Side-chain swaps in a minibinder against a PAP2 family phosphatase

The target was a phosphatase PAP2 family protein from Crocinitomicaceae.

Target sequence: MIEWLKEIEQTVLIAINSAHSPFLDWLMWWISNTPIWFPFYIFLFVLVYYKYSLKHAVWFTVFGFAAVGFADFTANYGFKHTFMRYRPSHHLTLGEQLRYYEFKPGELYKGGQYGFISGHATNSFVIAVMFIQQLKSKIKFIVPILLFWALLVSYSRMYLGVHYPSDIIGGALWGSGVAFLFHFIYRKTVLKT

Starting binder sequence: QEEKLSPEDLIEIGKAALEAYFKLKKELKELIAKIEEAAKEGDEEKARKLAREFFAKRPMYGLLGADGDDEYYYTFKKYGLSEDEVFELAK

Structure prediction before any mutation:
Amino acid sequence: MIEWLKEIEQTVLIAINSAHSPFLDWLMWWISNTPIWFPFYIFLFVLVYYKYSLKHAVWFTVFGFAAVGFADFTANYGFKHTFMRYRPSHHLTLGEQLRYYEFKPGELYKGGQYGFISGHATNSFVIAVMFIQQLKSKIKFIVPILLFWALLVSYSRMYLGVHYPSDIIGGALWGSGVAFLFHFIYRKTVLKT
Amino acid sequence: QEEKLSPEDLIEIGKAALEAYFKLKKELKELIAKIEEAAKEGDEEKARKLAREFFAKRPMYGLLGADGDDEYYYTFKKYGLSEDEVFELAK
């Protein structure tokens, strides 16, 4: 990566990570915690059910699960194990400049070893783009709502000091691409459009 | 087809999803422990079989909307394992 781009993304990360408060620490930790979004996913499933049918909502969900599973696996074992780029939290010098969430007394959350691409960003964008493609013609404002949600989850990763902006961008692109592919297959096989 | 889901039906679906999530999470954590146990016993074939089972089920965890890389990193670390080494074993 071009040297001045590395400096810019490190500066952006430090700015986000240092713009903290006890409230934001608590908030960003929970935004990054996957199980709290299950009611949101159920709500989105209900929207697909009402706008289509139970049969279509179930099949859409099957394809959504396949998309997330594929994207999650390729992000964590394809990208991360191919590029082996350390997270900012595991960087020799930058890691000392960052602030981390204390999730247990004496234990800081630094995440796993490799960060390219972000699993949270990948998965959140798969989910967002799957639902956007299904609901954009049925529900006003669904596009900005879901994009904001995915960006919020992604922002939380930089706030916590565990991902570079480029990890996030890579995750967003890969997750969106996987969602386009899997929704295309769903559309051709189930919706037949 | 106009099929109506009651509020009670939606609650039941949510409970089932949460139960599946925590059951799979527990199962995957137990597999990591079993992989470590098999490796300590020198039983490479058992360790490989268990590693393959873990990675066969791992995408299902992500399928439930969970990014498990942080959780399994610390679980692997607890047992003195590297996820990279276990992935290579499963190949």

All structures and effects on binding were computed, not measured, and reflect a prediction model's judgment of the interface.

The first variant made the binder swaps Ala16Lys/Ala66Gly. Ala16 in helix 1 had no steady target contact, while loop residue Ala66 grazed target Thr34, Asp72 and Asn123. The pair was predicted to be neutral and was not kept. Lys16 found no partner and Gly66 still brushed Asp72 and Asn123, suggesting that neither alanine contributed much.

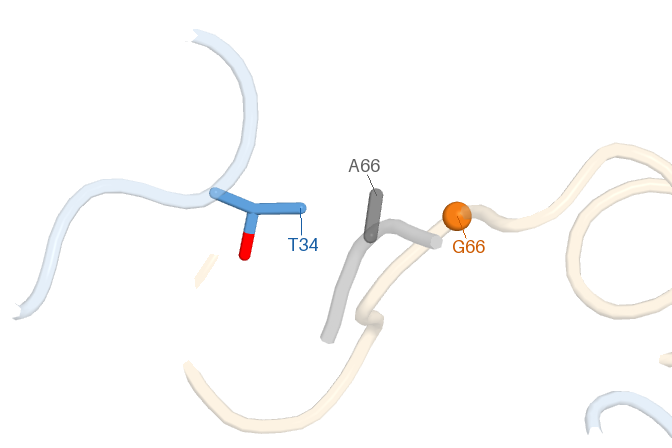
Ala66Gly near target Thr34, with the old side chain in gray, the new in orange and the target in blue. Each close-up shows one of several predicted models, with close polar atoms joined by dashes; the text counts only contacts that most of the models share.

In Ala17Leu/Leu63Met, Ala17 of helix 1 had lacked a steady contact, and Leu63 of helix 2 had rested against target Phe65. Predicted affinity rose, making this the best design so far. Leu17 reached target Phe38, and Met63 touched target Gly69 as well as Phe65. Both longer side chains probably covered more nonpolar surface, though their contributions could not be separated.

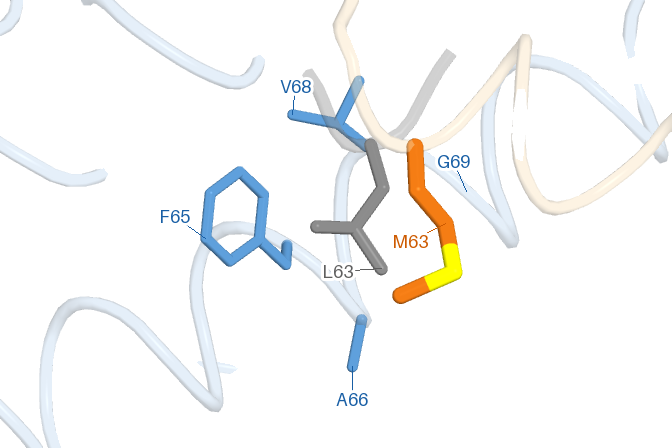
Leu63Met beside target Phe65, Ala66, Val68 and Gly69.

Tyr21Phe/Met63Ala/Ala66Pro changed the new methionine, the loop alanine and a helix 1 tyrosine lying against target Pro35 and Phe38. It ranked about the same and was set aside. Phe21 met target Thr34 and Phe38, Ala63 kept only Phe65, and Pro66 touched target Asn123 while its backbone hydrogen-bonded to Thr34. These loop contacts may have offset the shorter side chain at 63 and Leu17's lost contact with Phe38.

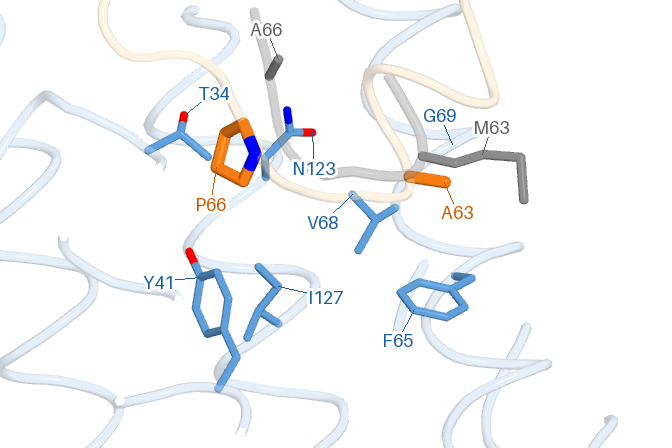
Ala66Pro and Met63Ala with target residues including Thr34, Phe65, Gly69 and Asn123.

Next came Glu3Trp/Gly65Thr/Tyr73Glu. Glu3 in the opening loop had contacted target Tyr49 and Leu54, loop residue Gly65 had skimmed target Thr34, Val68 and Asn123, and Tyr73 in helix 3 had covered target Gly112 and Gln113. The swaps were predicted to be tolerated but were not retained. Trp3 lay against target Leu54, Lys55 and Val58, Thr65 made only faint contacts, and Glu73 formed a salt bridge with target Arg87. New contacts evidently did not guarantee a better rank.

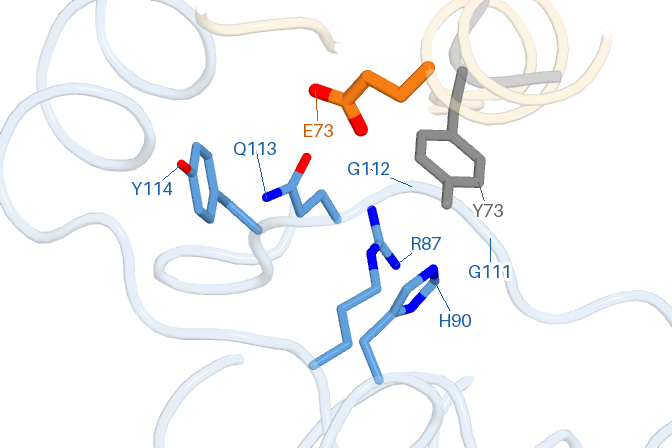
Tyr73Glu with target Arg87, His90 and Gly111 through Tyr114.

Leu17Gln/Arg58Asn replaced the leucine on target Phe38 and a helix 2 arginine that formed a salt bridge with target Asp72 and leaned on Tyr77. This variant ranked far worse and was dropped. The model could not place the binder reliably, so no new contacts could be read. A polar glutamine facing a hydrophobic patch was a plausible cause, although Asn58 may have contributed.

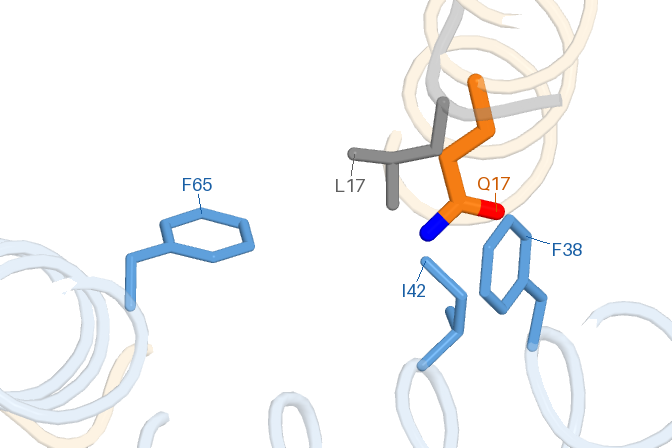
Leu17Gln, overlaid on the earlier design's pose, near target Phe38, Ile42 and Phe65.

Gly65Leu/Phe87Ile altered the loop glycine near target Asn123 and a helix 4 phenylalanine resting on target Tyr77. Predicted affinity fell steeply, and the pair was discarded. No dependable binding arrangement emerged. Leucine may have crowded a loop that had accepted the smaller threonine, or isoleucine may have substituted poorly for an aromatic ring.

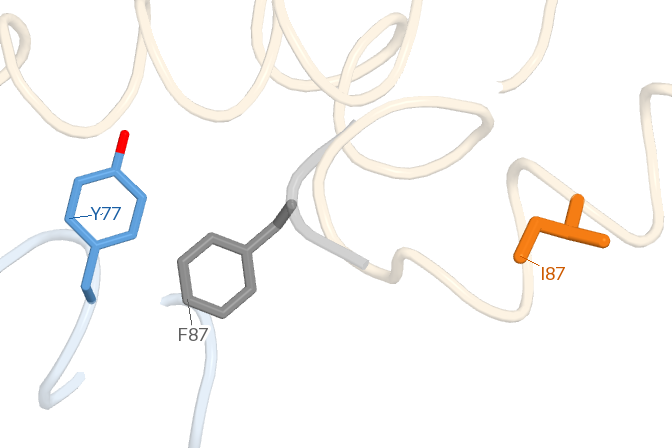
Phe87Ile, overlaid on the earlier design's pose, beside target Tyr77.

Tyr72Phe removed a hydroxyl from a helix 3 residue with no steady target contact. The single swap was predicted to be beneficial and joined the best design so far. Phe72 also stayed off the target, but elsewhere Leu17 gained target Ile42, Ala66 settled on target Thr34, and Asp69 hydrogen-bonded to target His81, while some other packing was lost. The benefit was presumably indirect, perhaps arising from how helix 3 sat within the binder.

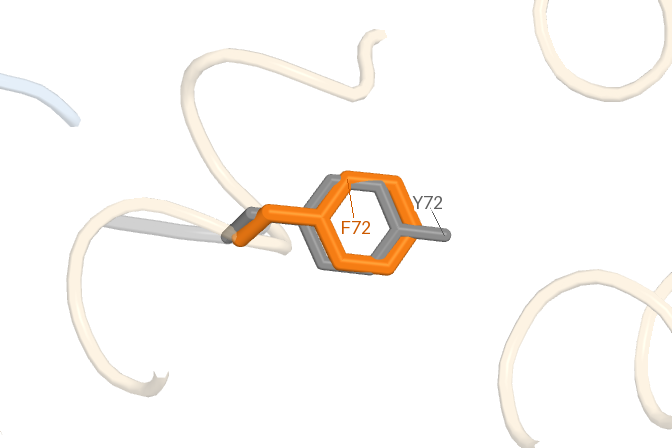
Tyr72Phe, with no target residue near enough to be drawn.

Ile13Val/Met63Leu shortened a helix 1 residue with no steady contact and returned the methionine on target Phe65 and Gly69 to leucine. Predicted affinity was lower, so neither swap was kept. Val13 had no partner, Leu63 touched only Gly69, and the binder's Asp67 lost its hydrogen bond to target His120. Methionine's flexible reach probably suited this surface better, though Val13 could have shared the blame.

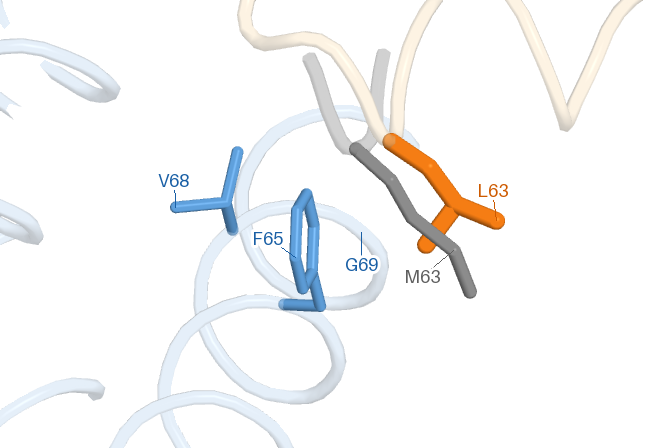
Met63Leu beside target Phe65, Val68 and Gly69.

Met63Val/Asp69Gln/Asp84Thr changed that methionine and two acids. Asp69 in helix 3 had formed salt bridges with target Lys80 and Arg87, and both it and Asp84 in helix 4 had hydrogen-bonded to target His81. The combination was predicted to be deleterious and was rejected. Val63 reached only Phe65, Gln69 hydrogen-bonded to Arg87 and the backbone of target Tyr114, and Thr84 merely rested on His81. Lost charge pairing was a likely cost, but Asp67's bond to His120 also disappeared again.

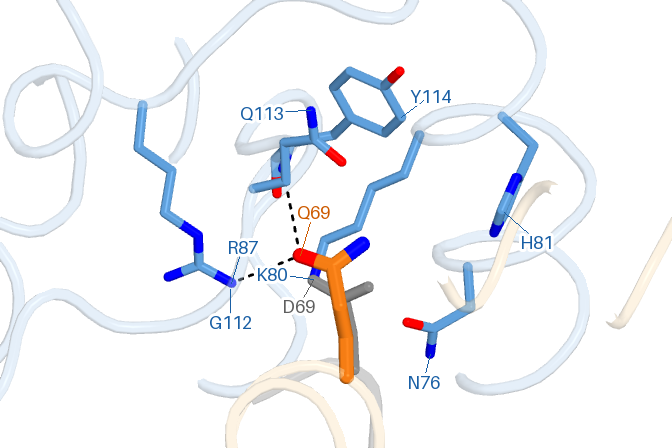
Asp69Gln among target residues including Lys80, His81, Arg87 and Tyr114.

Lys4Tyr/Pro59Phe/Glu83His spanned three regions. Loop residue Lys4 had grazed target Tyr49, Pro59 in helix 2 had no steady contact, and Glu83 in helix 4 had hydrogen-bonded to target Tyr77. The variant ranked better and became the best design so far. Tyr4 remained peripheral, Phe59 spread across target Gly69, Phe70 and Phe73, and His83 kept the Tyr77 bond while also touching target His81. A large ring suits the space left by a helical glycine, so Phe59 was a plausible contributor, although it was never tested alone.

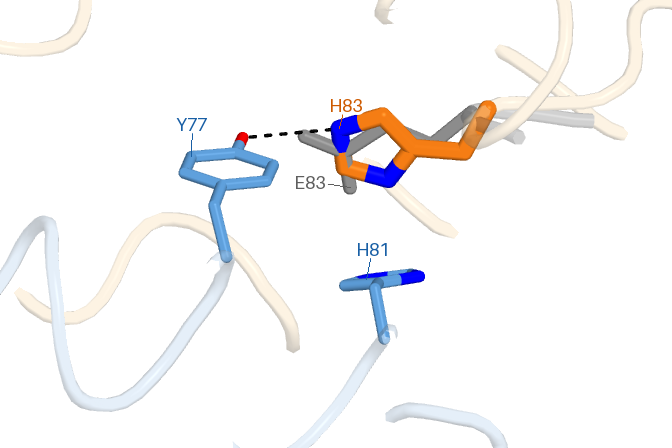
Glu83His beside target Tyr77 and His81.

Glu3Val/Tyr73Trp exchanged a glutamate that now only brushed target Tyr49 and Leu54, along with the tyrosine over target Gly112 and Gln113. Predicted affinity held about steady, and the variant was not adopted. Val3 touched Leu54 and made a backbone hydrogen bond to Tyr49, while Trp73 extended to target His90. Both positions appeared permissive.

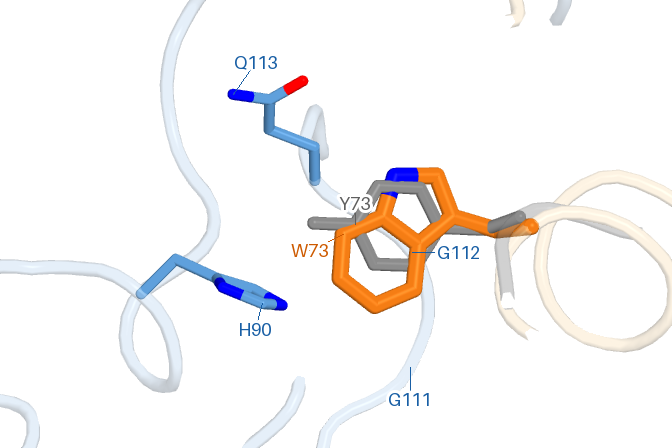
Tyr73Trp with target His90, Gly111, Gly112 and Gln113.

Arg58Glu/Ala66Gly reversed the charge paired with target Asp72 and removed the methyl group on target Thr34. These swaps were predicted to be neutral and were left behind. Glu58 lost the salt bridge but hydrogen-bonded to target Tyr77, and Gly66 made only glancing contacts. The bridge thus seemed dispensable here, which pointed toward Gln17 in the earlier Leu17Gln/Arg58Asn result without proving it responsible.

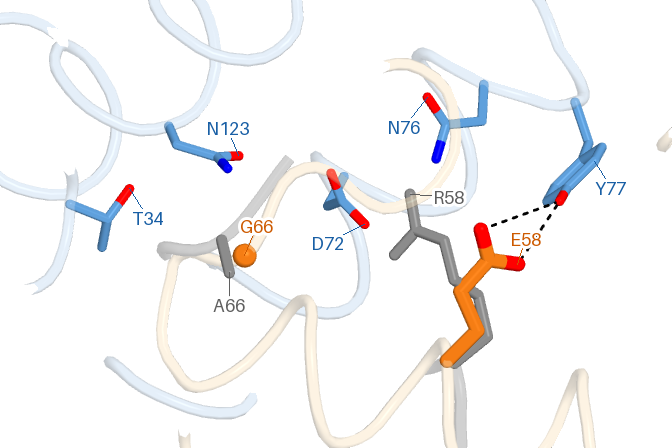
Arg58Glu and Ala66Gly with target Thr34, Asp72, Asn76, Tyr77 and Asn123.

Gly65Tyr/Asp67Gln altered the loop after helix 2. The Gly65 backbone had hydrogen-bonded to target Asn123, while Asp67, despite lying near the like-charged target Asp72, had paired with target Lys80 and hydrogen-bonded to His120. Predicted affinity was far lower, and the variant was discarded. Tyr65 reached target Tyr41 and Ile127, and Gln67 touched Thr34 and His120, but those original polar links were gone. The bulky ring probably displaced the loop, with the missing charge perhaps adding to the cost.

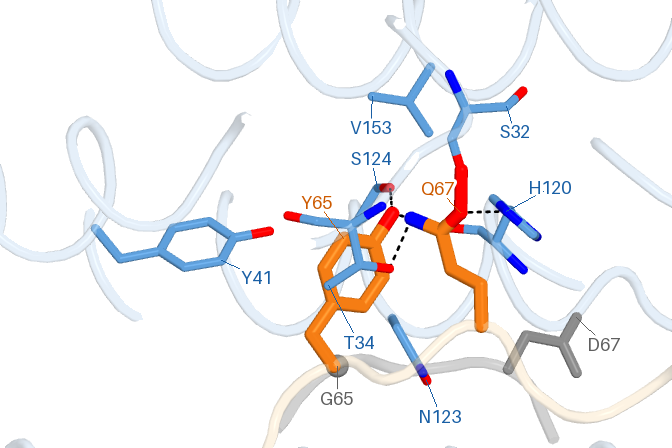
Asp67Gln and Gly65Tyr among target residues including Thr34, Tyr41, His120 and Asn123.

Glu3Met/Met63Phe/Gly65His replaced the peripheral glutamate, the methionine on target Phe65 and Gly69, and the glycine bonded to target Asn123. The set was predicted to be severely damaging and was dropped. Met3 behaved like Val3 and Phe63 retained both partners, but His65 traded the Asn123 bond for contact with target Thr34, and Phe59 slipped off Gly69. Bulk at 65 again looked costly, although Phe63 might also have crowded its neighbors.

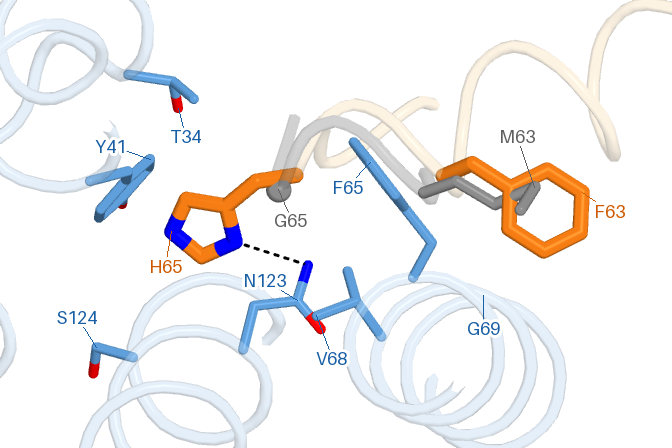
Gly65His and Met63Phe with target residues including Thr34, Phe65, Gly69 and Asn123.

In Leu10Pro/Leu64Tyr, Leu10 of helix 1 had touched target Val46, and Leu64 of helix 2 had skimmed target Thr34, Phe38 and Phe65. The ranking hardly moved, so the best design so far stood. Pro10 kept Val46 and Tyr64 settled against Phe38, while Asp69 lost its salt bridge to target Arg87. Proline often disrupts helices, but may have been accommodated this near the start of one.

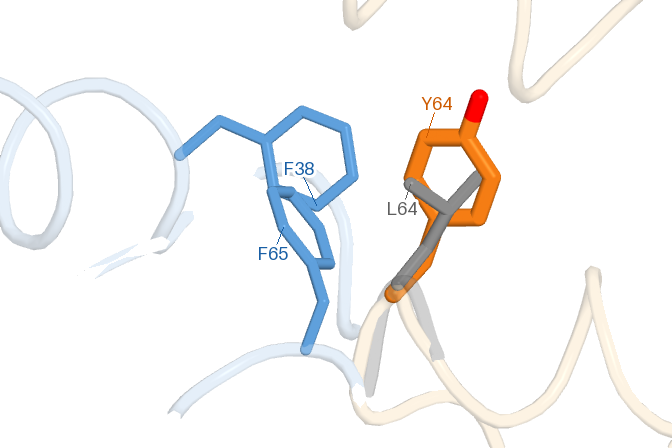
Leu64Tyr beside target Phe38 and Phe65.

Ala66Gly/Asp67Phe/Tyr73Phe changed the alanine on target Thr34, the aspartate linked to target Lys80 and His120, and the tyrosine over target Gly112 and Gln113. It ranked worse and was not kept. Gly66 made only light contacts and Phe73 held the same partners, while Phe67 lay against target Thr34, His120 and Asn123 without the aspartate's side-chain bonds. Since Gly66 and other swaps at 73 had been tolerated, losing Asp67 was the likeliest cause.

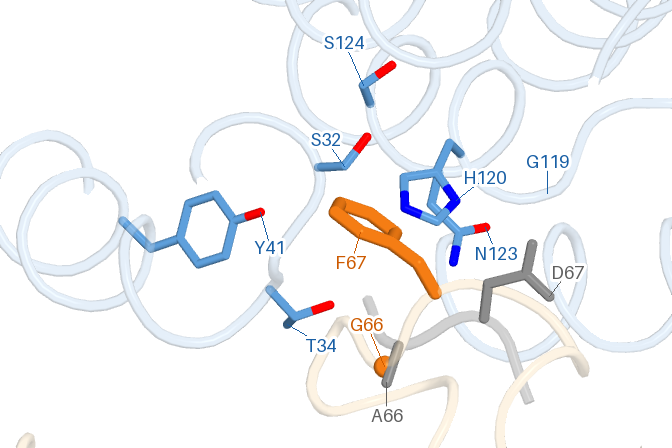
Asp67Phe and Ala66Gly among target residues including Thr34, Gly119, His120 and Asn123.

The best design overall carried Lys4Tyr/Ala17Leu/Pro59Phe/Leu63Met/Tyr72Phe/Glu83His. It ranked far better than the starting binder, and its interface was confidently predicted.

Final binder sequence: QEEYLSPEDLIEIGKALLEAYFKLKKELKELIAKIEEAAKEGDEEKARKLAREFFAKRFMYGMLGADGDDEFYYTFKKYGLSHDEVFELAK

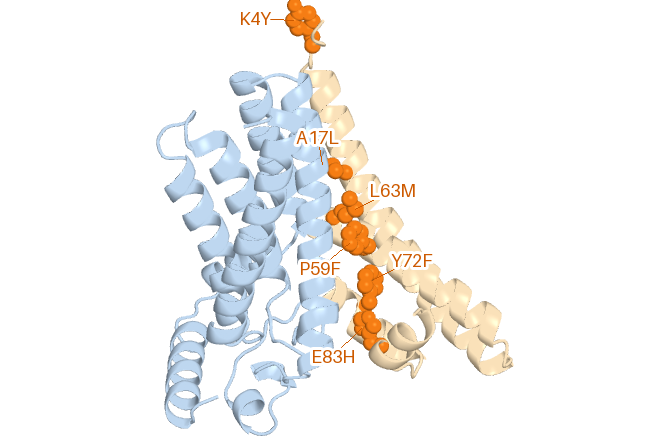
The whole final complex, with the target in pale blue, the binder in pale orange and side chains that differ from the start as orange spheres.

The predictions favored a binder that covered the target's helices with hydrophobic side chains: Leu17, Leu18 and Tyr21 around target Phe38, a flexible Met63 and an aromatic Phe59 over target Gly69 and the nearby phenylalanines, and Phe55 and Phe87 against target Phe73 and Tyr77. Away from the interface, phenylalanine was preferred to tyrosine at binder position 72.

On the polar side, the favored design placed acidic Asp67, Asp69 and Asp70 against the cluster of target Lys80, Arg87, His120 and Arg157, with His83 and Asp84 hydrogen-bonding to target Tyr77 and His81. Glycine at 65 allowed a backbone bond to target Asn123, whereas binder positions 3, 66 and 73 accepted varied residues. The predictions argued against large side chains at 65, uncharged replacements at 67 or 69, a polar residue at 17, and leucine or valine at 63, though each warning came from swaps made in combination.